# An antibody Fv against a DUF465 domain, mutation by mutation

## The starting design and how it sat

The starting design was an antibody Fv set against the helices and C-terminal tail of a DUF465 domain-containing protein from Rhodobacterales. Every structure and binding outcome described here was computed, not measured.

Target: MTDTATELSGTIKEIEEVDGCIADLETDARRDPDSKAARHNKFAVRALRRYKDRLVADRDKLLGDLTSG

Starting design: VH: EVTLKESGPALVKPTQTLTLTCTFSGFSLTTYGVGVGWIRQPPGKALEWLANIKWNDDKAYNPSLKNRLTISKDTSKNQVVLTMTNMDPVDTATYYCARLGGSSYDVWGQGTMVTVSS VL: DIQMTQSPSSLSASVGDRVTITCLASEDILQALAWYQQKPGKAPKLLIYAADLLGSGVPSRFSGSGSGTDYTLTISSLQPEDFATYYCQQLLNRPWTFGGGTKVEIK

Backbone model:
């Protein structure tokens, strides 16, 4: 596996982990939607979505690099 | 607006060489990461990737058709040319050119039907 | 060569149905996968790239998912204009092979 392919695989796995965290936080927020904890979870989800946007951009670039070879 | 258009003969005899030209506008094949590929589709059948050429002149061919295919570009004319030797009736298909944008063919020409018949 | 196995080869569905089409790659393709839509007599149109990213101008009822060898295209609520043939393509290793296609027909 090339260095680019290894980095791509790692990025895909990290996106999957971030998605899992988002899903858990949203599930917890739905249990008690007006609580302080739910508001904190929504803030955390927003930050994780921004981080995910960066990871997706990185994945897209790595995919482009592989198809360039 | 990005467009591509295929041109070439509609009818070719067996053993002849097919030359197809893709003329495009709305982008330059000098832009980093950009490419143009050729894909064909026999009537009623699936798409088959043939070849691709990139901004840096990197060329790739379907190995099942190696030695029959040659791809080249003229970036000043916004053209890509595919040559396919020793045509056979099984090569009858619609031939498409398409822009490679990153990790997909994101804009396609309308296609040109090439019939190989004696 | 990476073989792409697309299923089903055809399906019948009604307007409003949720439709799922799958592609299986013979080896890990690292999300280097595109989905295309093709109507009779027309060129293919990009729907999804990088396994899950929506192409320009593509309606949000289309979505892609998957990693490794298993990938899906989902149409959340089928519209009359969605009756077409759908193809996946891997772009990890040359030749950049297509799946065999899935024809979506009116029930």
């Amino acid at each position: 596996m090339t260095d680019t392919a290894t980095e791509l695989s790692g990025t895909i796995k990290e996106i999957e982990e971030v998605d899992g965290c988002i899903a858990d936080l949203e599930t917890d927020a739905r249990r008690d939607p007006d609580s302080k904890a739910a508001r904190h979870n929504k803030f955390a989800v927003r930050a994780l979505r921004r981080y995910k946007d960066r990871l997706v951009a990185d994945r897209d670039k790595l995919l482009g690099d592989l198809t360039s070879g | 607006e990005v467009t591509l258009k295929e041109s070439g003969p509609a009818l070719v005899k067996p053993t002849q060489t097919l030359t197809l030209t893709c003329t495009f506008s709305g982008f330059s094949l000098t832009t980093y990461g950009v490419g143009v590929g050729w894909i064909r589709q026999p009537p009623g059948k699936a798409l088959e990737w043939l070849a691709n050429i990139k901004w840096n002149d990197d060329k790739a061919y379907n190995p099942s058709l190696k030695n029959r295919l040659t791809i080249s570009k003229d970036t000043s004319k916004n053209q890509v040319v595919l040559t396919m030797t020793n045509m056979d009736p099984v090569d009858t298909a619609t031939y498409y050119c398409a822009r490679l944008g990153g990790s997909s063919y994101d804009v396609w020409g309308q296609g040109t039907m090439v019939t190989v018949s004696s | 060569d990476i073989q792409m196995t697309q299923s089903p080869s055809s399906l019948s569905a009604s307007v409003g149905d949720r439709v799922t089409i799958t592609c299986l790659a013979s080896e890990d393709i690292l999300q280097a996968l595109a989905w295309y839509q093709q109507k009779p007599g027309k060129a293919p149109k990009l729907l999804i790239y990088a396994a899950d990213l929506l192409g320009s101008g593509v309606p949000s009822r289309f979505s892609g998912s998957g990693s490794g060898t298993d990938y899906t295209l989902t149409i959340s609520s089928l519209q009359p204009e969605d009756f077409a043939t759908y193809y996946c393509q891997q772009l990890l290793n040359r030749p950049w092979t297509f799946g065999g296609g899935t024809k979506v027909e009116i029930k």

Numbering runs sequentially along each chain and follows no antibody convention.

The light chain covered two helical stretches. Along the first, light-chain L30 lay against target A5, L8 and S9, light-chain Q31 met target I12, and light-chain S67, a framework residue, hydrogen-bonded to target E16. Along the second, target R59 formed a salt bridge with light-chain D52 and hydrogen bonds with light-chain Q31 and the backbone of light-chain A50. Nearby, light-chain L53 rested on target V56.

The heavy chain sat nearer the tail. Heavy-chain S103 touched target L63, the backbone of heavy-chain G102 hydrogen-bonded to target T67, and heavy-chain K54 bonded to the target backbone at T67 and S68.

Each trial was made from, and compared with, the best design so far, called the parent.

## CDR-L3 beside target T67

In trial 1, the outcome of light-chain L91M was a predicted loss of binding. The leucine had only grazed target T67, yet with methionine the complex could not be modelled confidently. So faint a contact does not explain the loss, though the leucine may have helped shape its own loop. The parent was kept.

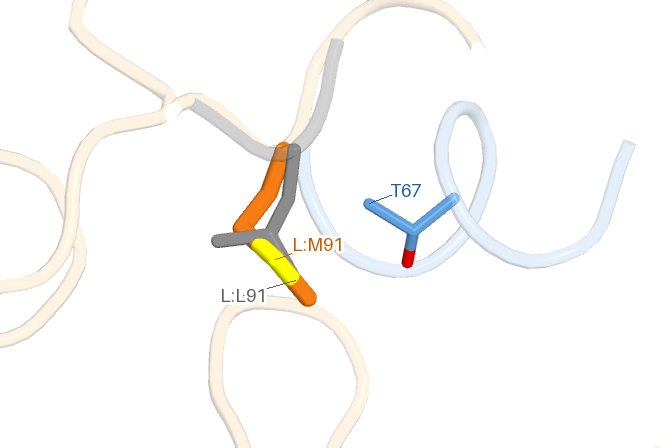
Light-chain L91M is laid onto the parent's pose, with the old side chain in gray, the new one in orange and target T67 in blue. Here and below, any dashes link polar atoms that lie close in one sampled model; the text follows the consensus of the predictions, so the two can differ.

With light-chain L91S, in trial 2, the binder was predicted to hold the target less firmly. Again no reliable pose emerged. Serine is small and polar, so it may have left unfilled the space that leucine occupied beside target T67. The mutation was dropped.

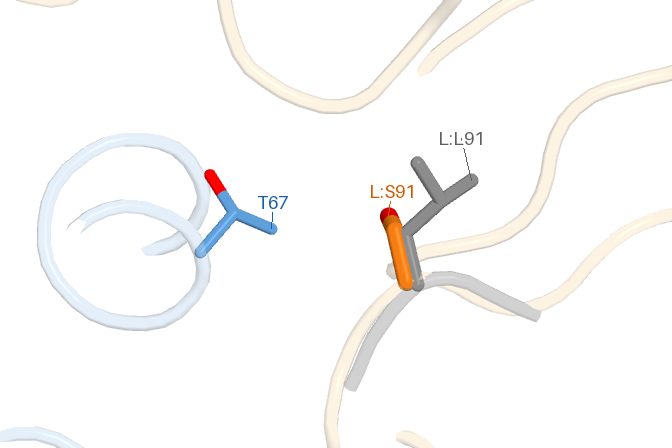
Light-chain L91S is laid onto the parent's pose beside target T67.

## The loops along the target helices

With heavy-chain G33N/light-chain L53R, in trial 3, the binder was expected to bind more tightly. The glycine in CDR-H1 had made no steady contact, whereas asparagine hydrogen-bonded to target S68 and the backbone of target G64. In CDR-L2, arginine traded the leucine's contact with target V56 for a salt bridge to target D60.

The arginine also brought positive charge close to target R59, and light-chain Q31 stopped packing against that residue. The new polar contacts plausibly outweighed these costs, although neither mutation can be credited alone. This variant became the parent.

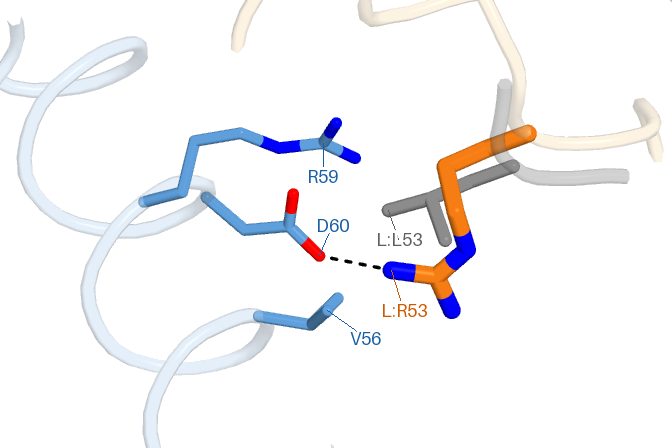
Light-chain L53R is shown with target V56, R59 and D60.

The outcome of light-chain L30I/D52Q, in trial 4, was a large predicted loss of binding. In the parent, the leucine had fitted against target A5, L8 and S9, and the aspartate had paired with target R59. Isoleucine branches closer to the backbone and glutamine carries no charge, so either could have hurt. The variant gave no trustworthy pose and was set aside.

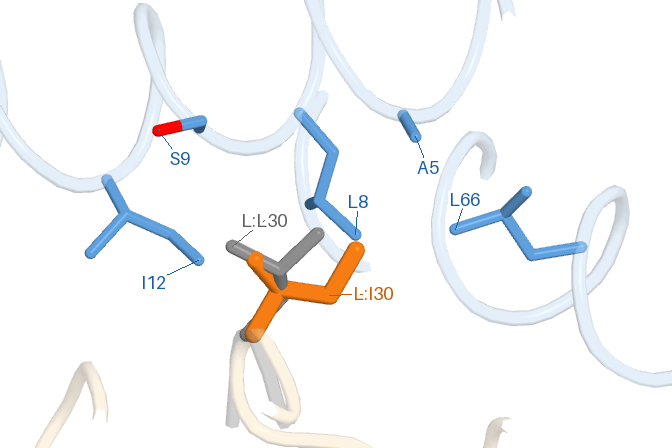
Light-chain L30I is shown among target A5, L8, S9, I12 and L66.

With light-chain R53S/L91F, in trial 5, the modelled binder held the target about as firmly as the parent did. Serine gave up the salt bridge to target D60, but replaced the like-charge encounter with target R59 by a hydrogen bond. Phenylalanine, like the leucine before it, only brushed target T67. The gains and losses may have cancelled, and the parent stayed.

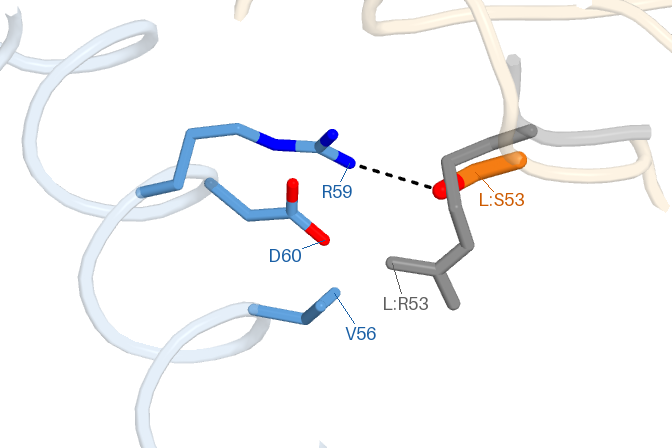
Light-chain R53S is shown beside target V56, R59 and D60.

## CDR-L1 and the surrounding loops

With light-chain Q31N, in trial 6, the binder was expected to bind far less tightly. Glutamine had linked the two helical stretches, touching target I12 while hydrogen-bonding to target R59. Asparagine keeps the amide but is one methylene shorter, which suggests that reach mattered, although there was no dependable pose to confirm it. Glutamine was retained.

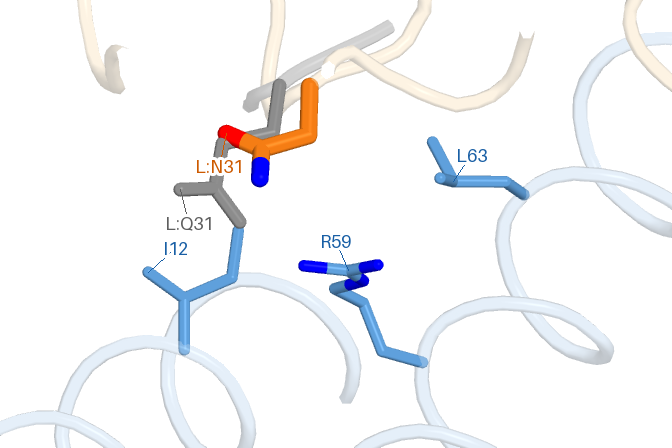
Light-chain Q31N is shown with target I12, R59 and L63.

In trial 7, the outcome of light-chain Q31L/R53L was a large loss of computed binding. The variant could not be placed with confidence. Leucines can supply neither the glutamine's hydrogen bond to target R59 nor the arginine's salt bridge to target D60, so the pair was probably too nonpolar for this charged patch. Neither mutation was carried forward.

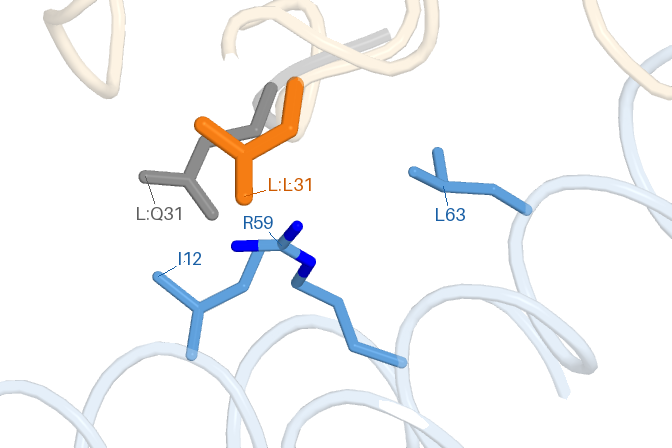
Light-chain Q31L is shown near target I12, R59 and L63.

With light-chain A32D/R94L, in trial 8, the binder was predicted to hold the target far less firmly. The alanine had made only glancing contact with target L63, as had the CDR-L3 arginine with target S68 and G69. An aspartate beside a hydrophobic leucine may have been costly to strip of water, but with two mutations and an uncertain pose the cause remained open. The parent stood.

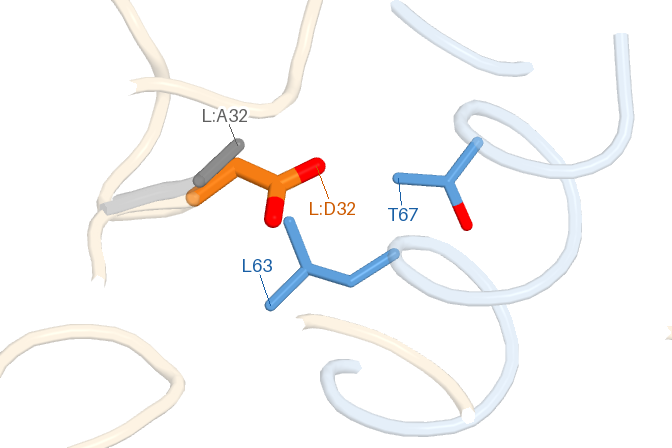
Light-chain A32D is laid onto the parent's pose near target L63 and T67.

With light-chain L30W, in trial 9, the binder was expected to bind much less tightly. Leucine's fit against target A5, L8 and S9 gave way to an unresolved pose. Tryptophan is also hydrophobic, so the likely difficulty was the size and shape of its rigid ring. Leucine stayed.

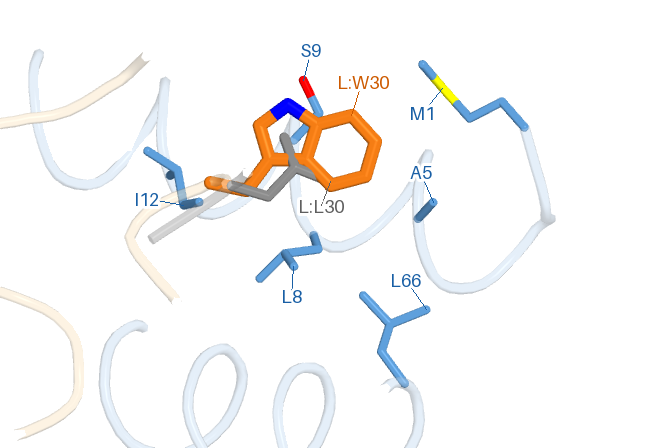
Light-chain L30W is shown among target M1, A5, L8, S9, I12 and L66.

The outcome of heavy-chain N33D/light-chain L30I, in trial 10, was a large predicted loss of binding. No convincing pose was found, and the parent was kept. An aspartate side chain cannot donate a hydrogen bond, as the asparagine presumably had to the backbone of target G64, and isoleucine may have fitted poorly against target A5, L8 and S9. Light-chain L30I had now appeared in two large losses, but always with another mutation.

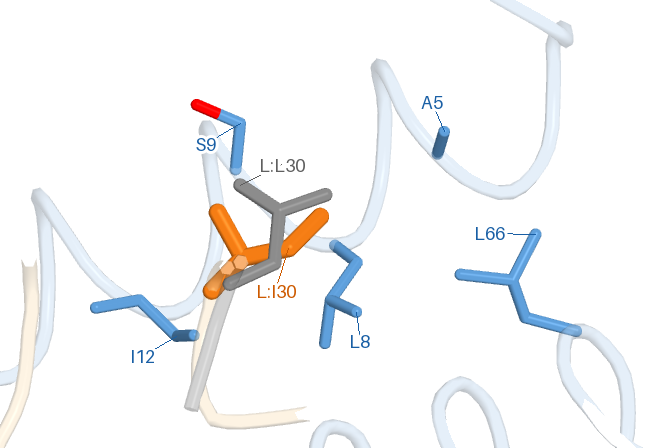
Light-chain L30I is drawn with target A5, L8, S9, I12 and L66.

## Target L66 and the tail

With light-chain L92F, in trial 11, the modelled binder held the target more firmly. Leucine had scarcely reached target L66, whereas phenylalanine packed against it. The gain belonged to this single mutation, probably because the larger ring covered more of a hydrophobic side chain. The variant became the parent.

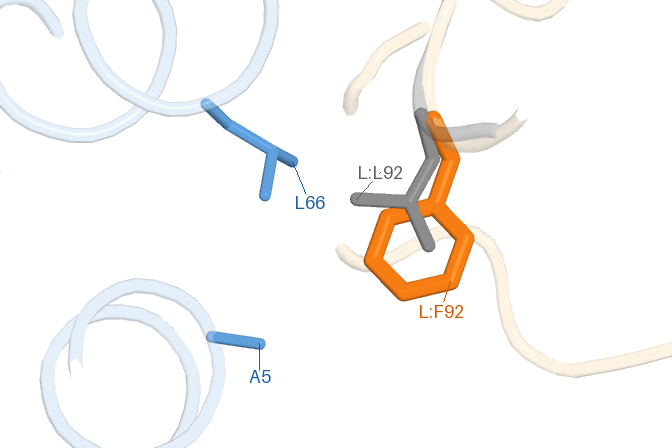
Light-chain L92F is shown with target A5 and L66.

With heavy-chain K54W/light-chain F92K, in trial 12, the binder was expected to bind far more tightly. In CDR-H2, tryptophan kept the hydrogen bond to the backbone of target T67, lost the one to target S68, and lay across target S68 and G69. The new light-chain lysine still rested on target L66, presumably through its aliphatic stem.

The neighbours shifted too. Heavy-chain D58 gained contact with target G69 and light-chain R94 bonded to the backbone of target S68, while heavy-chain W55 lost its packing on that serine. A better-enclosed tail could explain the gain, but the two mutations were not separated. Both were carried forward.

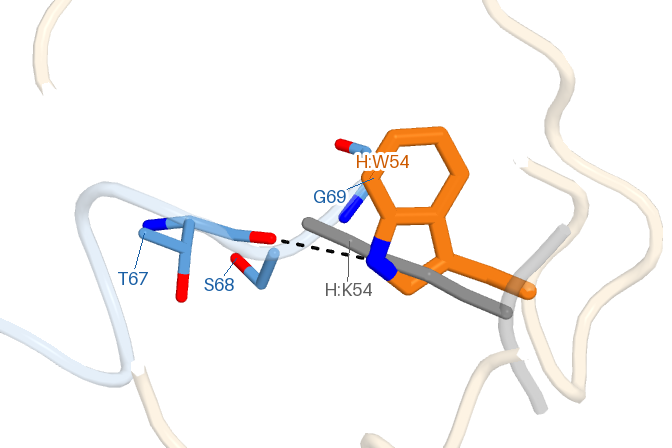
Heavy-chain K54W is shown with target T67, S68 and G69.

In trial 13, the outcome of heavy-chain N33L was a loss of computed binding. In this parent the asparagine only skimmed target G64 and S68, and leucine kept just a faint touch on the latter. These contacts explain little, though a small polar side chain may suit this spot better than a hydrophobic one. Asparagine was retained.

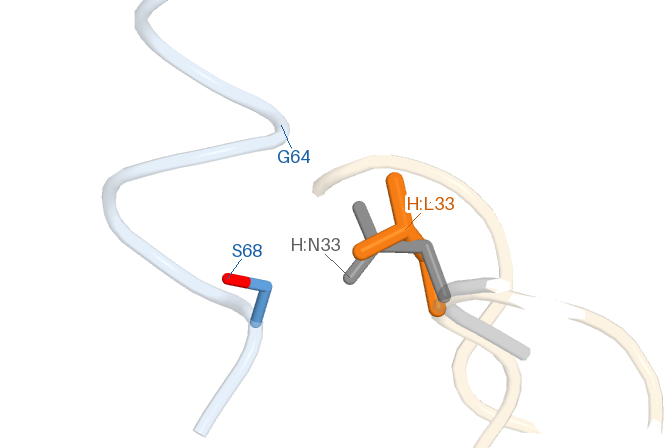
Heavy-chain N33L is shown beside target G64 and S68.

## Across the light-chain face

With light-chain L30M/R94T, in trial 14, the binder was predicted to hold the target far less firmly. Methionine still met target A5 and L8 but no longer S9. Threonine, much shorter than arginine, lost the hydrogen bond to the backbone of target S68 and found no steady replacement. Either loss could have contributed, and the parent stayed.

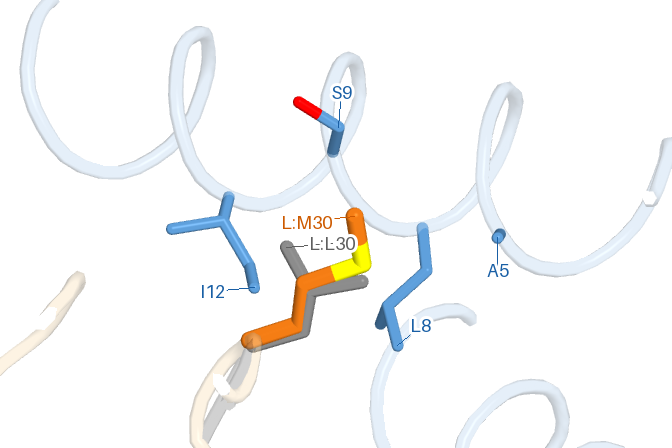
Light-chain L30M is shown with target A5, L8, S9 and I12.

With light-chain D52E/K92H, in trial 15, the binder was expected to bind far less tightly. Glutamate preserved the salt bridge with target R59 and added packing against it, while histidine hardly reached target L66, where lysine had rested. The weaker hydrophobic contact may have been responsible, or the longer acid may have been strained. The pair was discarded.

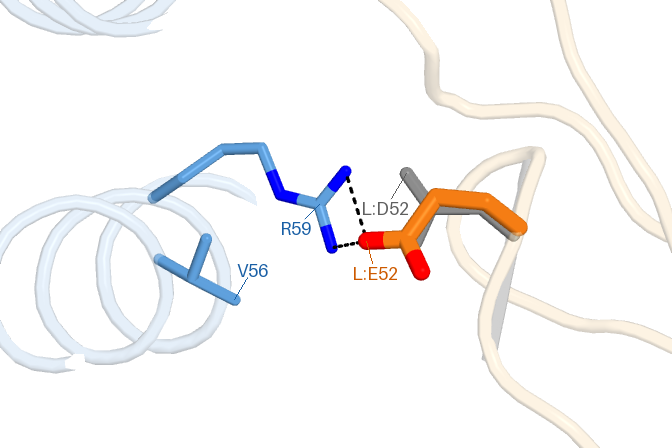
Light-chain D52E is shown beside target V56 and R59.

The outcome of light-chain A32V/K92S, in trial 16, was a large predicted loss of binding. Valine pressed against target L63, which alanine had only grazed, but serine gave up most of the contact with target L66. The backbone of light-chain A50 also lost its hydrogen bond to target R59. The added packing apparently did not repay these losses, and the parent was kept.

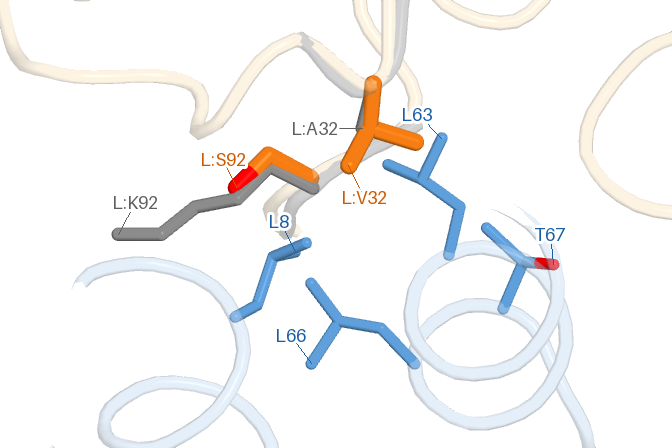
Light-chain A32V/K92S is shown with target L8, L63, L66 and T67.

With light-chain L91Y, in trial 17, the binder was computed to hold the target much less firmly. The leucine had lightly touched target T67, and the tyrosine variant had no reliable pose. Phenylalanine had been tolerated in trial 5, so the hydroxyl may have mattered more than the ring, although that trial had a different parent and a second mutation. Leucine remained.

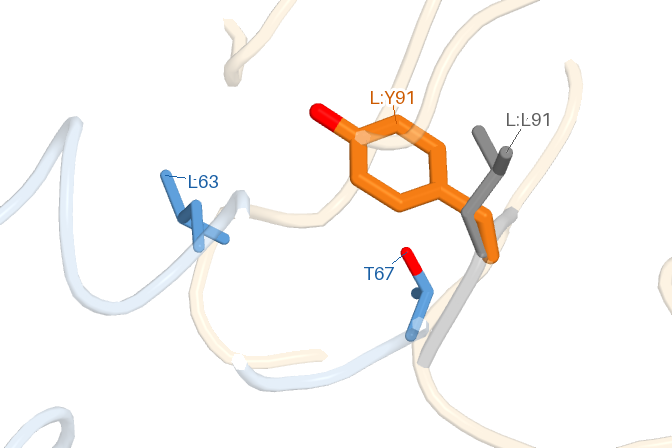
Light-chain L91Y is shown near target L63 and T67.

With light-chain L91V/K92M, in trial 18, the binder was expected to bind far less tightly. Valine made closer contact with target T67 than leucine had, and methionine stayed against target L66, so the local contacts do not explain the result. Light-chain R94 did lose its hydrogen bond to the backbone of target S68, which may indicate a shift in CDR-L3. Neither mutation was adopted.

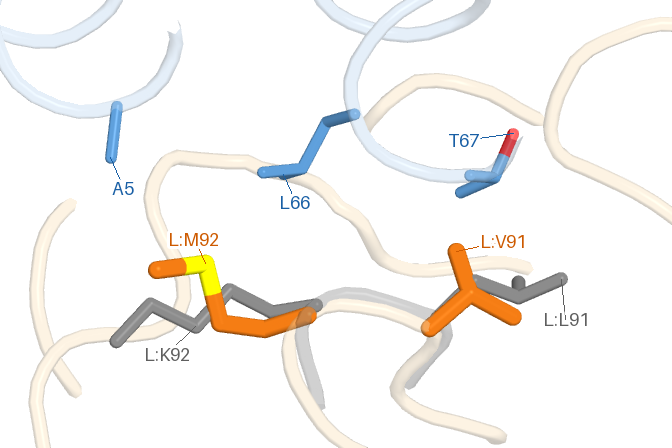
Light-chain L91V/K92M is shown with target A5, L66 and T67.

## The whole interface

The best design overall came from trial 12. It carried heavy-chain G33N/K54W and light-chain L53R/L92K, had a confidently modelled interface, and was predicted to bind far better than the starting design.

Final design: VH: EVTLKESGPALVKPTQTLTLTCTFSGFSLTTYNVGVGWIRQPPGKALEWLANIWWNDDKAYNPSLKNRLTISKDTSKNQVVLTMTNMDPVDTATYYCARLGGSSYDVWGQGTMVTVSS VL: DIQMTQSPSSLSASVGDRVTITCLASEDILQALAWYQQKPGKAPKLLIYAADRLGSGVPSRFSGSGSGTDYTLTISSLQPEDFATYYCQQLKNRPWTFGGGTKVEIK

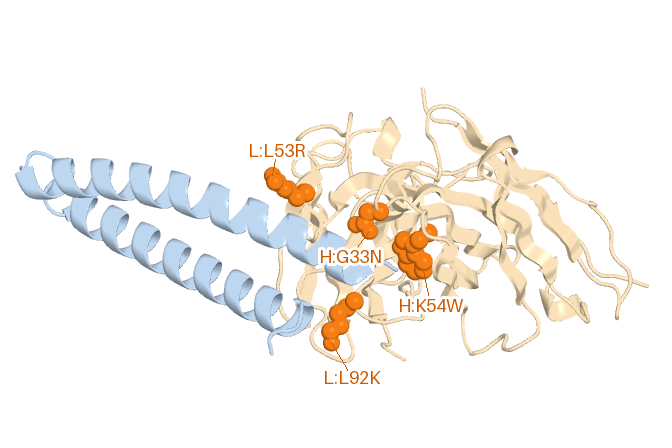
The final complex is shown with the target in pale blue, the binder in pale orange and the side chains that differ from the start as orange spheres.

Along the first helical stretch, the predictions favored leucine at light-chain 30, against target A5, L8 and S9, and glutamine at light-chain 31, long enough to span target I12 and R59. Around target R59 they favored polar partners, with light-chain D52 supplying the opposite charge. Light-chain R53 paired with target D60, though serine did about as well within a double mutation. Light-chain A50 and S67 and heavy-chain G102 and S103 also carried contacts, as did light-chain W96 against target T67, but none was varied.

Toward the tail, the predictions favored a side chain at light-chain 92 that reached target L66: phenylalanine, or lysine together with tryptophan at heavy-chain 54. That tryptophan covered target S68 and G69, alongside heavy-chain D58 and the hydrogen bond from light-chain R94. Asparagine was preferred to leucine at heavy-chain 33.

The clearest things to avoid, judged from single mutations, were tryptophan at light-chain 30, a shorter amide at light-chain 31, and methionine, serine or tyrosine at light-chain 91. That last position showed that a residue can matter to predicted binding while making almost no contact with the target.